# Side-chain swaps in a minibinder for GTP cyclohydrolase 1

The target is bacterial GTP cyclohydrolase 1.

Target sequence: MEQIDKQKIADAVKVILEAVGENPDREGLIDTPMRVARMYEEVFAGLKKDPSVHFDTIFEEQHEELVLVKDIRFSSMCEHHLVPFFGVAHVAYLPQNGRVAGLSKLARVVDDVSRRPQLQERITTTVAEIMMEKLKPLGVMVIMEAEHMCMTIRGVNKPGTKTITSAVRGAFKNDDKLRSEVLALIKHN

Starting binder sequence: SLQGAELLEYRIKKLPDGRRRIIVRLRNKKTGNIVTILWDVDGDPTQQDIDYAFEAAVVMVNR

The two are predicted to dock like this:
Amino acid sequence: MEQIDKQKIADAVKVILEAVGENPDREGLIDTPMRVARMYEEVFAGLKKDPSVHFDTIFEEQHEELVLVKDIRFSSMCEHHLVPFFGVAHVAYLPQNGRVAGLSKLARVVDDVSRRPQLQERITTTVAEIMMEKLKPLGVMVIMEAEHMCMTIRGVNKPGTKTITSAVRGAFKNDDKLRSEVLALIKHN
Amino acid sequence: SLQGAELLEYRIKKLPDGRRRIIVRLRNKKTGNIVTILWDVDGDPTQQDIDYAFEAAVVMVNR
């Protein structure tokens, strides 16, 4: 996919507006189809990207202690209804063989995987699996927390309700004290 | 322990692919904030899996 077809999106949005009983030619809606198309270009920008390329460049560093990058902001679109969810990701790994990623690369991977029609749990597991494959660490632990607008705007959840997903691989899978250490670090602001 | 949080829901759900999803939903009594953790495990959940789901929920509801 080389480019999102904005005119096709705008035409579909106009049809949606008509189907729900609105007049898409009224002043407040005349520009809405193209505004949505421009927004979708940004929101779905991850579809054309390979997130694994962010680990093609790896630092050699004598650092084999826990690395945690917390509060990585993300937003995504729920594939069930194309309604947003957003929050933060916390990404931890235990480096080995001197292989350490730049901290900005962890955030870029989360962003590329998130800017797609998604499920929160799929983002969580996909980030963990890319890191295991490309960084070859002793282990990875990913936690994501997000508010889902599909639940909030339909009145099922009150604002501020969050869904938490986690993925653990390698050393984190069998070491409950190591997982607890990460949770304690996330707890601190 | 729930460290002052209120348990709203605890259950284990079978997923279509055969995995188990541990669901823990807590409310922070002071802020009213609610978190739901979804922890997916292979096979039958162990007590360690259940303990992790609760620990993570408690940490996140109190952030």

All structures and effects on binding described here are computed, not measured.

## 1. W39R

The starting design is the first template, the best design so far against which a variant is compared. Its Trp39, on the third strand, rests against target Ser166 and Val168. Set against the template, W39R is predicted to be a much weaker binder. No reliable pose emerges, perhaps because a flexible, charged side chain cannot cover this uncharged patch as a ring does.

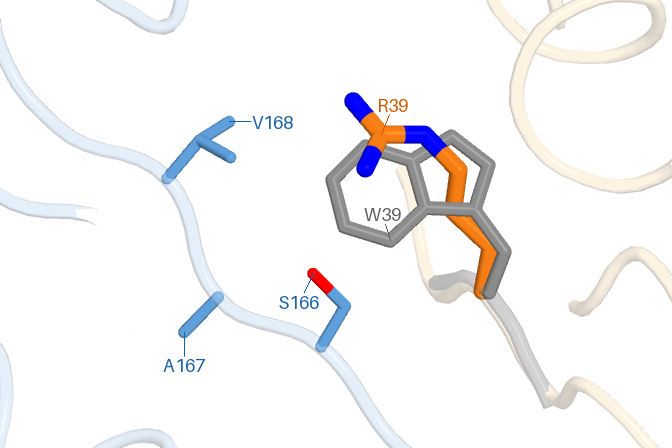
W39R overlaid on the template's pose near target Ser166 and Val168, with the old side chain gray, the new one orange and target residues blue. Only one of the repeated predictions is pictured each time, with dashes for its possible hydrogen bonds; a bond that most other predictions lack is treated as absent in the text.

## 2. W39Y

The same binder tryptophan, over target Ser166 and Val168, becomes tyrosine. This swap is predicted to weaken the interaction. The pose shifts, leaving Tyr39 grazing target Lys158 and Thr161, while binder Leu38 and Val59 lose their packing on target Thr163 and Leu183, respectively. The smaller ring may be insufficient to anchor this particular template.

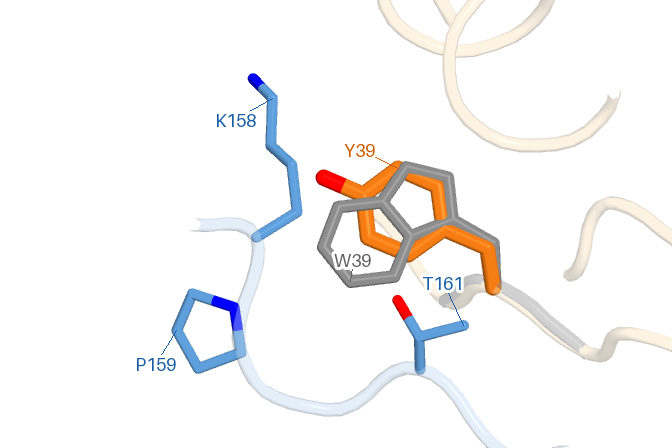
W39Y near target Lys158, Pro159 and Thr161, with the template overlaid on the variant's pose.

## 3. Q48R

Gln48, in the binder's helix, packs against and hydrogen-bonds to target Asp176. With Q48R, the predicted association seems to hold. Arg48 forms a salt bridge with Asp176 but also approaches target Arg179, so attraction and repulsion may cancel.

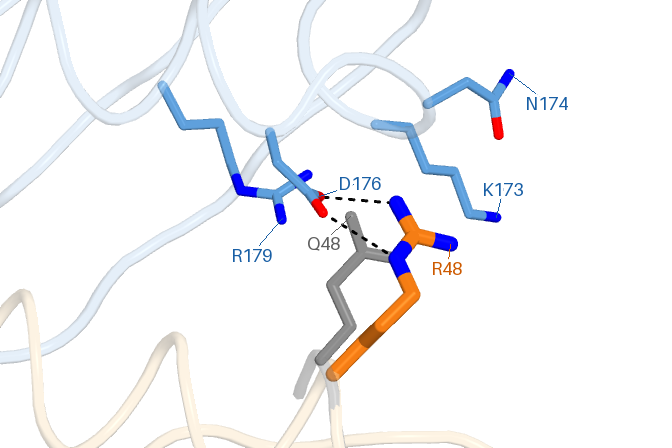
Q48R near target Asp176 and Arg179.

## 4. I34K, E55A, A56G and R63Q

Binder Ile34 packs on target Lys158 and Thr161 and pairs with the Lys162 backbone. Binder Glu55 hydrogen-bonds to target Ser180 and, like Ala56, touches Leu183. The binder's terminal Arg63 forms salt bridges with target Asp71 and Glu145 and contacts Ile186. With all four swapped, the modelled binder plausibly binds far worse. Its placement is uncertain, and the losses of packing, helix stability and charge pairing that may be responsible cannot be separated.

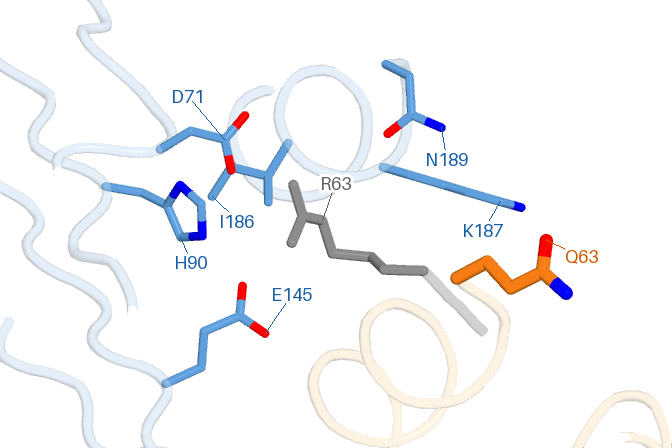
R63Q overlaid on the template's pose near target Asp71, Glu145 and Ile186.

## 5. Y52D

Tyr52, in the binder's helix, packs against target Met141, Ser166, Arg179 and Leu183 and hydrogen-bonds to Ser166. For Y52D, predicted binding probably deteriorates sharply. No dependable complex is obtained. Aspartate likely falls short of filling the site and puts a charge beside nonpolar groups.

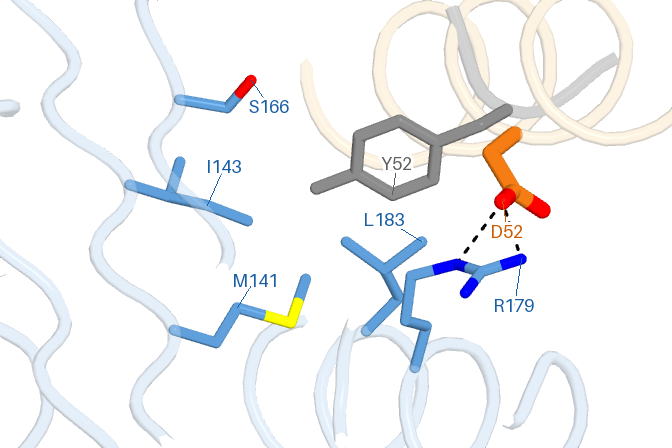
Y52D near target Met141, Ser166, Arg179 and Leu183.

## 6. I37Q

Ile37, on the binder's third strand, lies against target Ile164. For I37Q, computed binding is lower. The variant has no well-defined pose, possibly because a polar amide is a poor partner for the target's isoleucine.

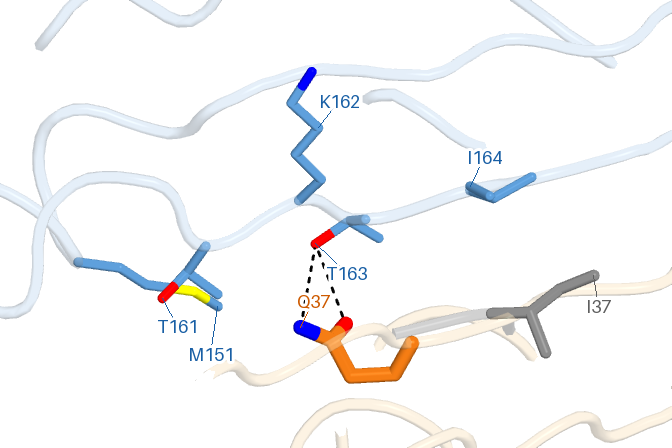
I37Q near target Lys162, Thr163 and Ile164.

## 7. Y52L

Leucine replaces binder Tyr52, which spans target Met141, Ser166, Arg179 and Leu183. The variant is expected to be a far weaker binder than the template. It cannot be placed with confidence. Hydrophobicity alone appears inadequate here, and the ring's reach, its hydrogen bond to Ser166, or both may matter.

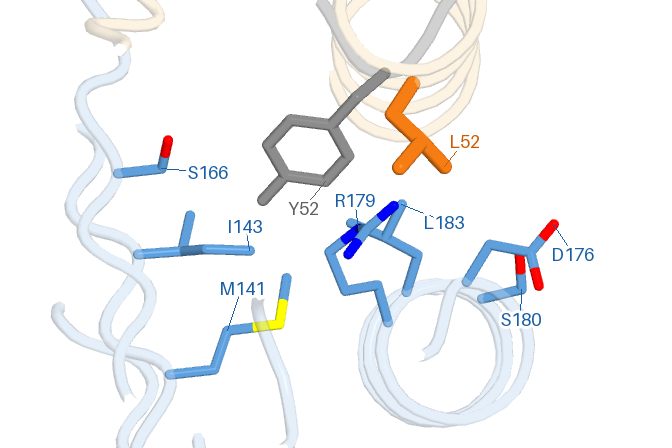
Y52L near target Met141, Ser166, Arg179 and Leu183.

## 8. S1D, I37L, W39Y and M60F

In the binder, Ser1 has no stable target contact, Ile37 touches target Ile164, and Trp39 covers Ser166 and Val168. Met60, in the binder's helix, packs on target Ile143, Ile164 and Ile186. Together these swaps are predicted to strengthen the interaction, and the variant becomes the template.

Asp1 remains free, while Leu37 and Tyr39 keep their predecessors' partners. Phe60 retains the isoleucine contacts and adds target His90 and Glu145. Fuller packing there is a possible explanation, although no swap is isolated. Tyr39, unfavorable alone, is tolerated in this setting.

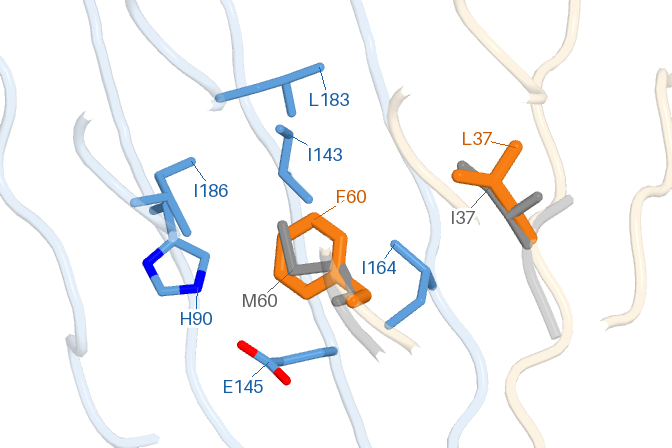
M60F and I37L near target His90, Ile143, Glu145, Ile164 and Ile186.

## 9. A56Q

Ala56, in the binder's helix, sits against target Leu183. With A56Q, the modelled association seems to deteriorate severely. No convincing pose remains, suggesting that glutamine is too long or too polar for this close, nonpolar contact.

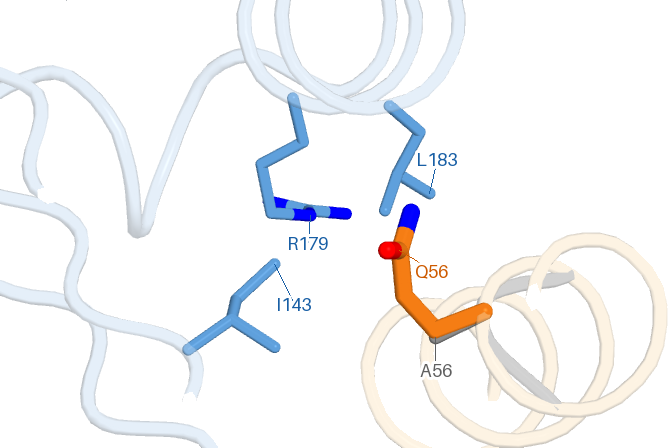
A56Q overlaid on the template's pose near target Ile143, Arg179 and Leu183.

## 10. N33L, Q48H, D49M and V59L

Binder Asn33 touches target Gly160, Gln48 touches Asp176, and Val59 touches Lys187, while binder Asp49 has no regular partner. With these swaps in place, the modelled binder plausibly binds about as well, and the template is retained. Leu33 stays on Gly160, His48 hydrogen-bonds to Asp176, Met49 is unengaged, and Leu59 adds target Leu183. These changes may be minor or may offset one another.

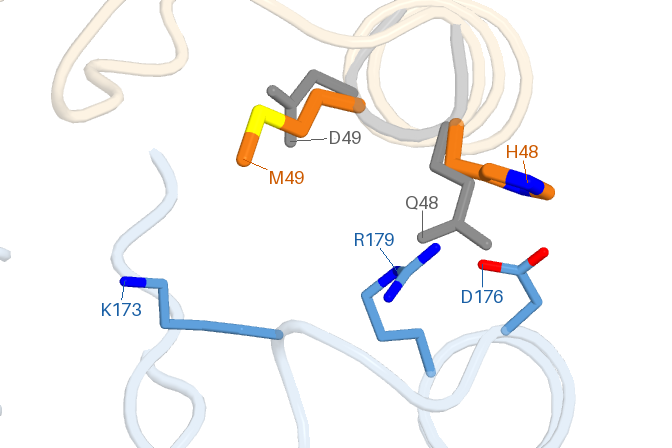
Q48H and D49M near target Lys173, Asp176 and Arg179.

## 11. T36V

Thr36, on the binder's third strand, makes backbone hydrogen bonds with target Lys162 and Ile164. For T36V, predicted binding probably improves, and this variant becomes the template. Val36 keeps the same bonds. Elsewhere, binder Arg63 gains packing on target Ile186 and Gln48 loses it on Asp176. The contacts offer no clear explanation, though valine may stabilize the paired strand.

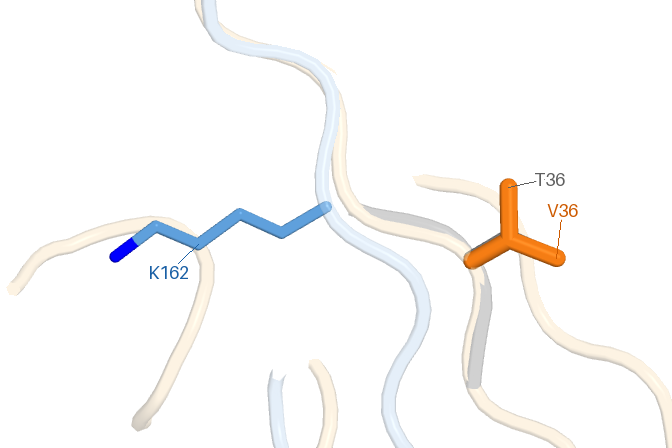
T36V near target Lys162.

## 12. V58I

Val58, in the binder's helix, has no lasting contact with the target. For V58I, computed binding is steady, and the swap is not kept. Ile58 is equally uninvolved, so its extra methylene presumably has nothing to engage.

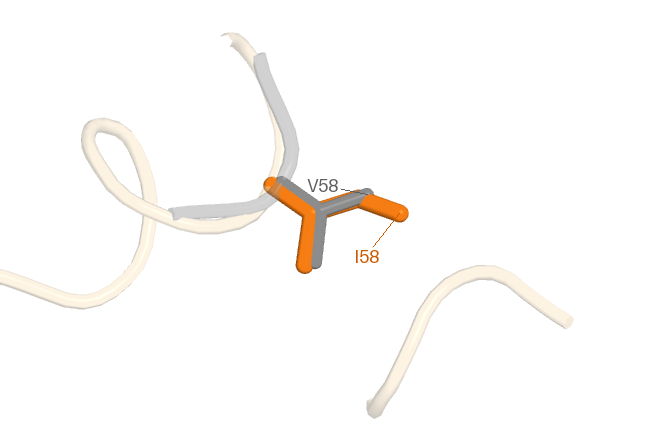
V58I, with no target residue close enough to be drawn.

## 13. Y39D, Y52E, A56V and R63V

Binder Tyr39 and Tyr52 both touch target Ser166 and Val168, with Tyr52 extending to Met141, Arg179 and Leu183. Binder Ala56 meets target Leu183, and Arg63 pairs with Asp71 and Glu145. This variant is predicted to be a much weaker binder than the template. It lacks a credible pose. Replacing both rings with acids and removing the salt bridges could explain this, but individual effects are unresolved.

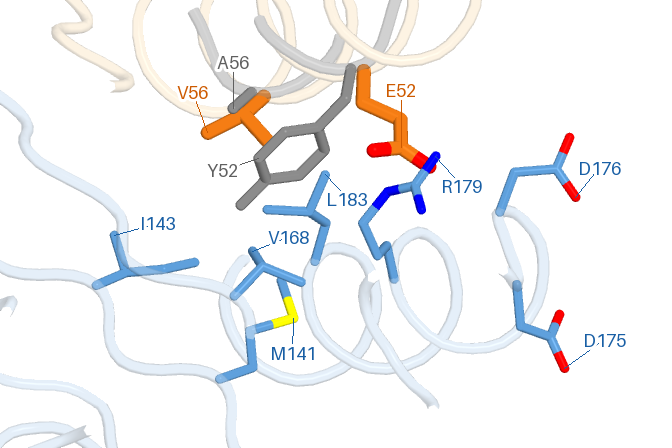
Y52E and A56V overlaid on the template's pose near target Met141, Val168, Arg179 and Leu183.

## 14. N33L, L38K, Y52L and E55Y

Binder Asn33 only brushes target Pro159, whereas Leu38 packs on Thr163 and Thr165 and pairs with the Ile164 backbone. Binder Tyr52 and Glu55 hydrogen-bond to target Ser166 and Ser180, respectively, and both touch Leu183. These swaps are expected to weaken the interaction greatly. No trustworthy pose is found. Y52L was very unfavorable alone in an earlier template and could suffice, leaving the other swaps untested individually.

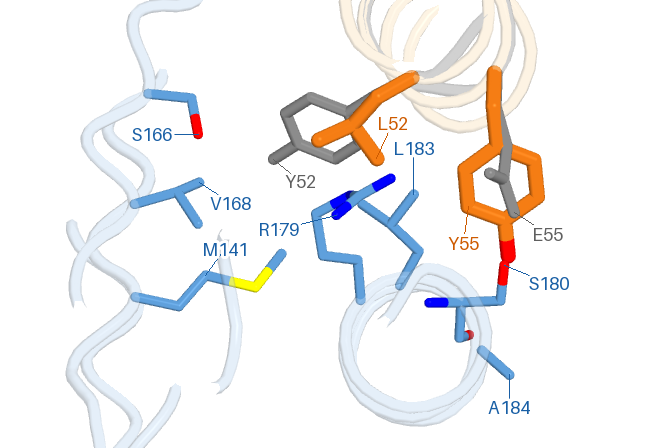
Y52L and E55Y overlaid on the template's pose near target Met141, Ser166, Ser180 and Leu183.

## 15. A56V

Binder Ala56, against target Leu183, now becomes valine with no accompanying swap. The predicted association seems to improve, and the variant becomes the template. Val56 still packs on Leu183, although binder Tyr52, Glu55 and Arg63 lose packing on target Leu183, Ser180 and Ile186, respectively. The gain therefore does not reflect added partners. A compact nonpolar group may simply fill the space better than alanine, without glutamine's length or polarity.

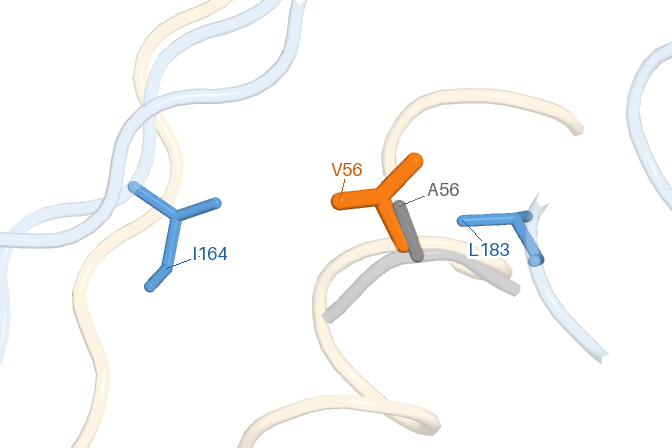
A56V near target Ile164 and Leu183.

## 16. V36L

Binder Val36 pairs through its backbone with target Lys162 and Ile164. With V36L in place, the modelled binder plausibly binds the same, and valine stays. Leu36 preserves the pairing. Since both match or exceed threonine, nonpolar character may matter more here than exact shape.

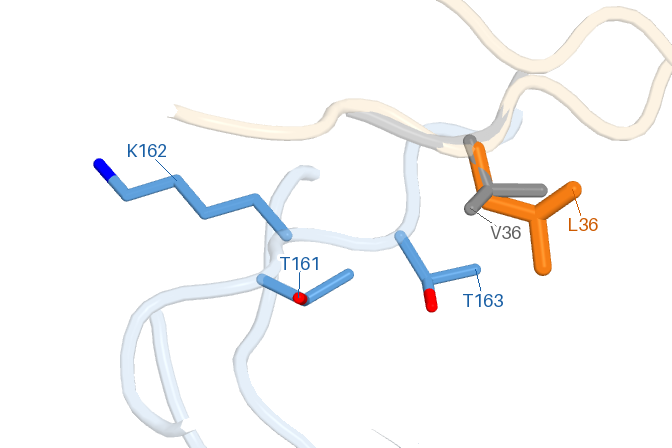
V36L near target Thr161, Lys162 and Thr163.

## 17. R25I, Y39F, V56F and F60L

Arg25, on the binder's second strand, skims target Asn157. Binder Tyr39 rests on target Ser166, Val56 on Leu183, and Phe60 on His90, Ile143, Glu145, Ile164 and Ile186. For this variant, predicted binding probably deteriorates markedly. The pose is unresolved. Phe56 may crowd the interface while Leu60 underfills it, but neither can be singled out.

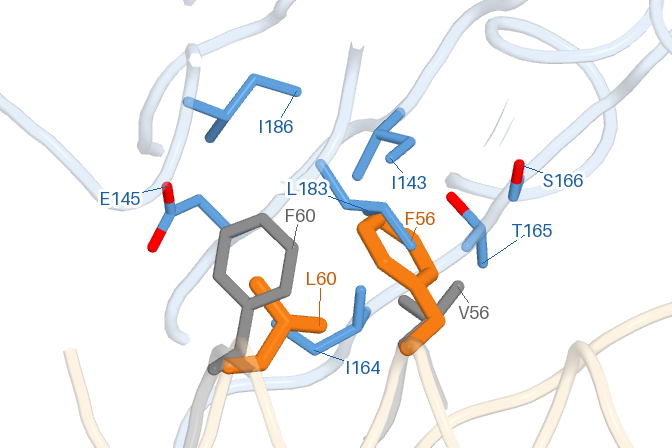
F60L and V56F overlaid on the template's pose near target Ile143, Ile164, Leu183 and Ile186.

## 18. Q48E

Binder Gln48 now only lightly touches target Lys173 through Asp176, and Arg179. For Q48E, computed binding is unchanged, and the template stands. Glu48 packs on Arg179 and forms a salt bridge with it, and binder Tyr39 gains a hydrogen bond to target Lys173. As with arginine here, the mixed charges nearby may limit any benefit.

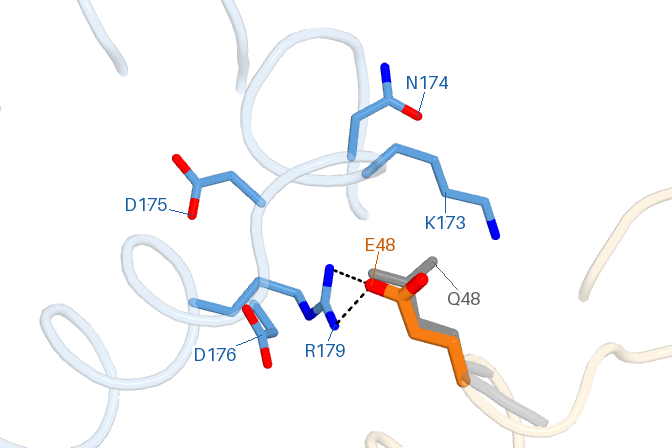
Q48E near target Lys173, Asp176 and Arg179.

## The resulting design and the target's preferences

The best design is variant 15, which carries S1D, T36V, I37L, W39Y, A56V and M60F. Its interface is modelled with confidence, and it is predicted to bind far better than the starting design.

Final binder sequence: DLQGAELLEYRIKKLPDGRRRIIVRLRNKKTGNIVVLLYDVDGDPTQQDIDYAFEVAVVFVNR

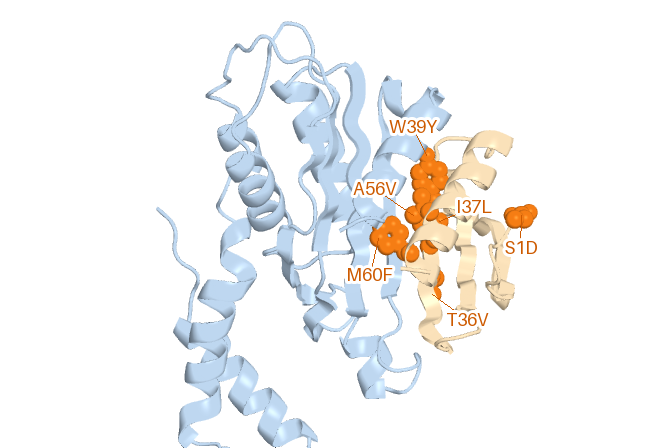
The final complex, with the target pale blue, the binder pale orange and side chains that differ from the start as orange spheres.

The predictions favor a binder strand whose residues 34, 36 and 38 pair with the target backbone at Lys162 and Ile164. They prefer valine or leucine at binder position 36, a nonpolar residue at 37 against target Ile164, and an aromatic at 39 over Ser166, where tyrosine's suitability depends on the surrounding sequence.

On the binder's helix, they favor Tyr52 against target Met141, Ser166, Val168 and Arg179, and a compact valine at 56 against Leu183. Phe60 covers target Ile143, Ile164 and Ile186, though its benefit is seen only in combination. The best design also keeps salt bridges from binder Arg21 to target Glu121, Asp49 to Lys173, and Arg63 to Asp71 and Glu145, along with the hydrogen bond from Glu55 to Ser180. None of these is tested alone.

Binder positions 48 and 58 appear tolerant, and new salt bridges at 48 bring no predicted gain. The predictions argue against glutamine at 37 or 56, arginine at 39, and replacing Tyr52 with either aspartate or leucine.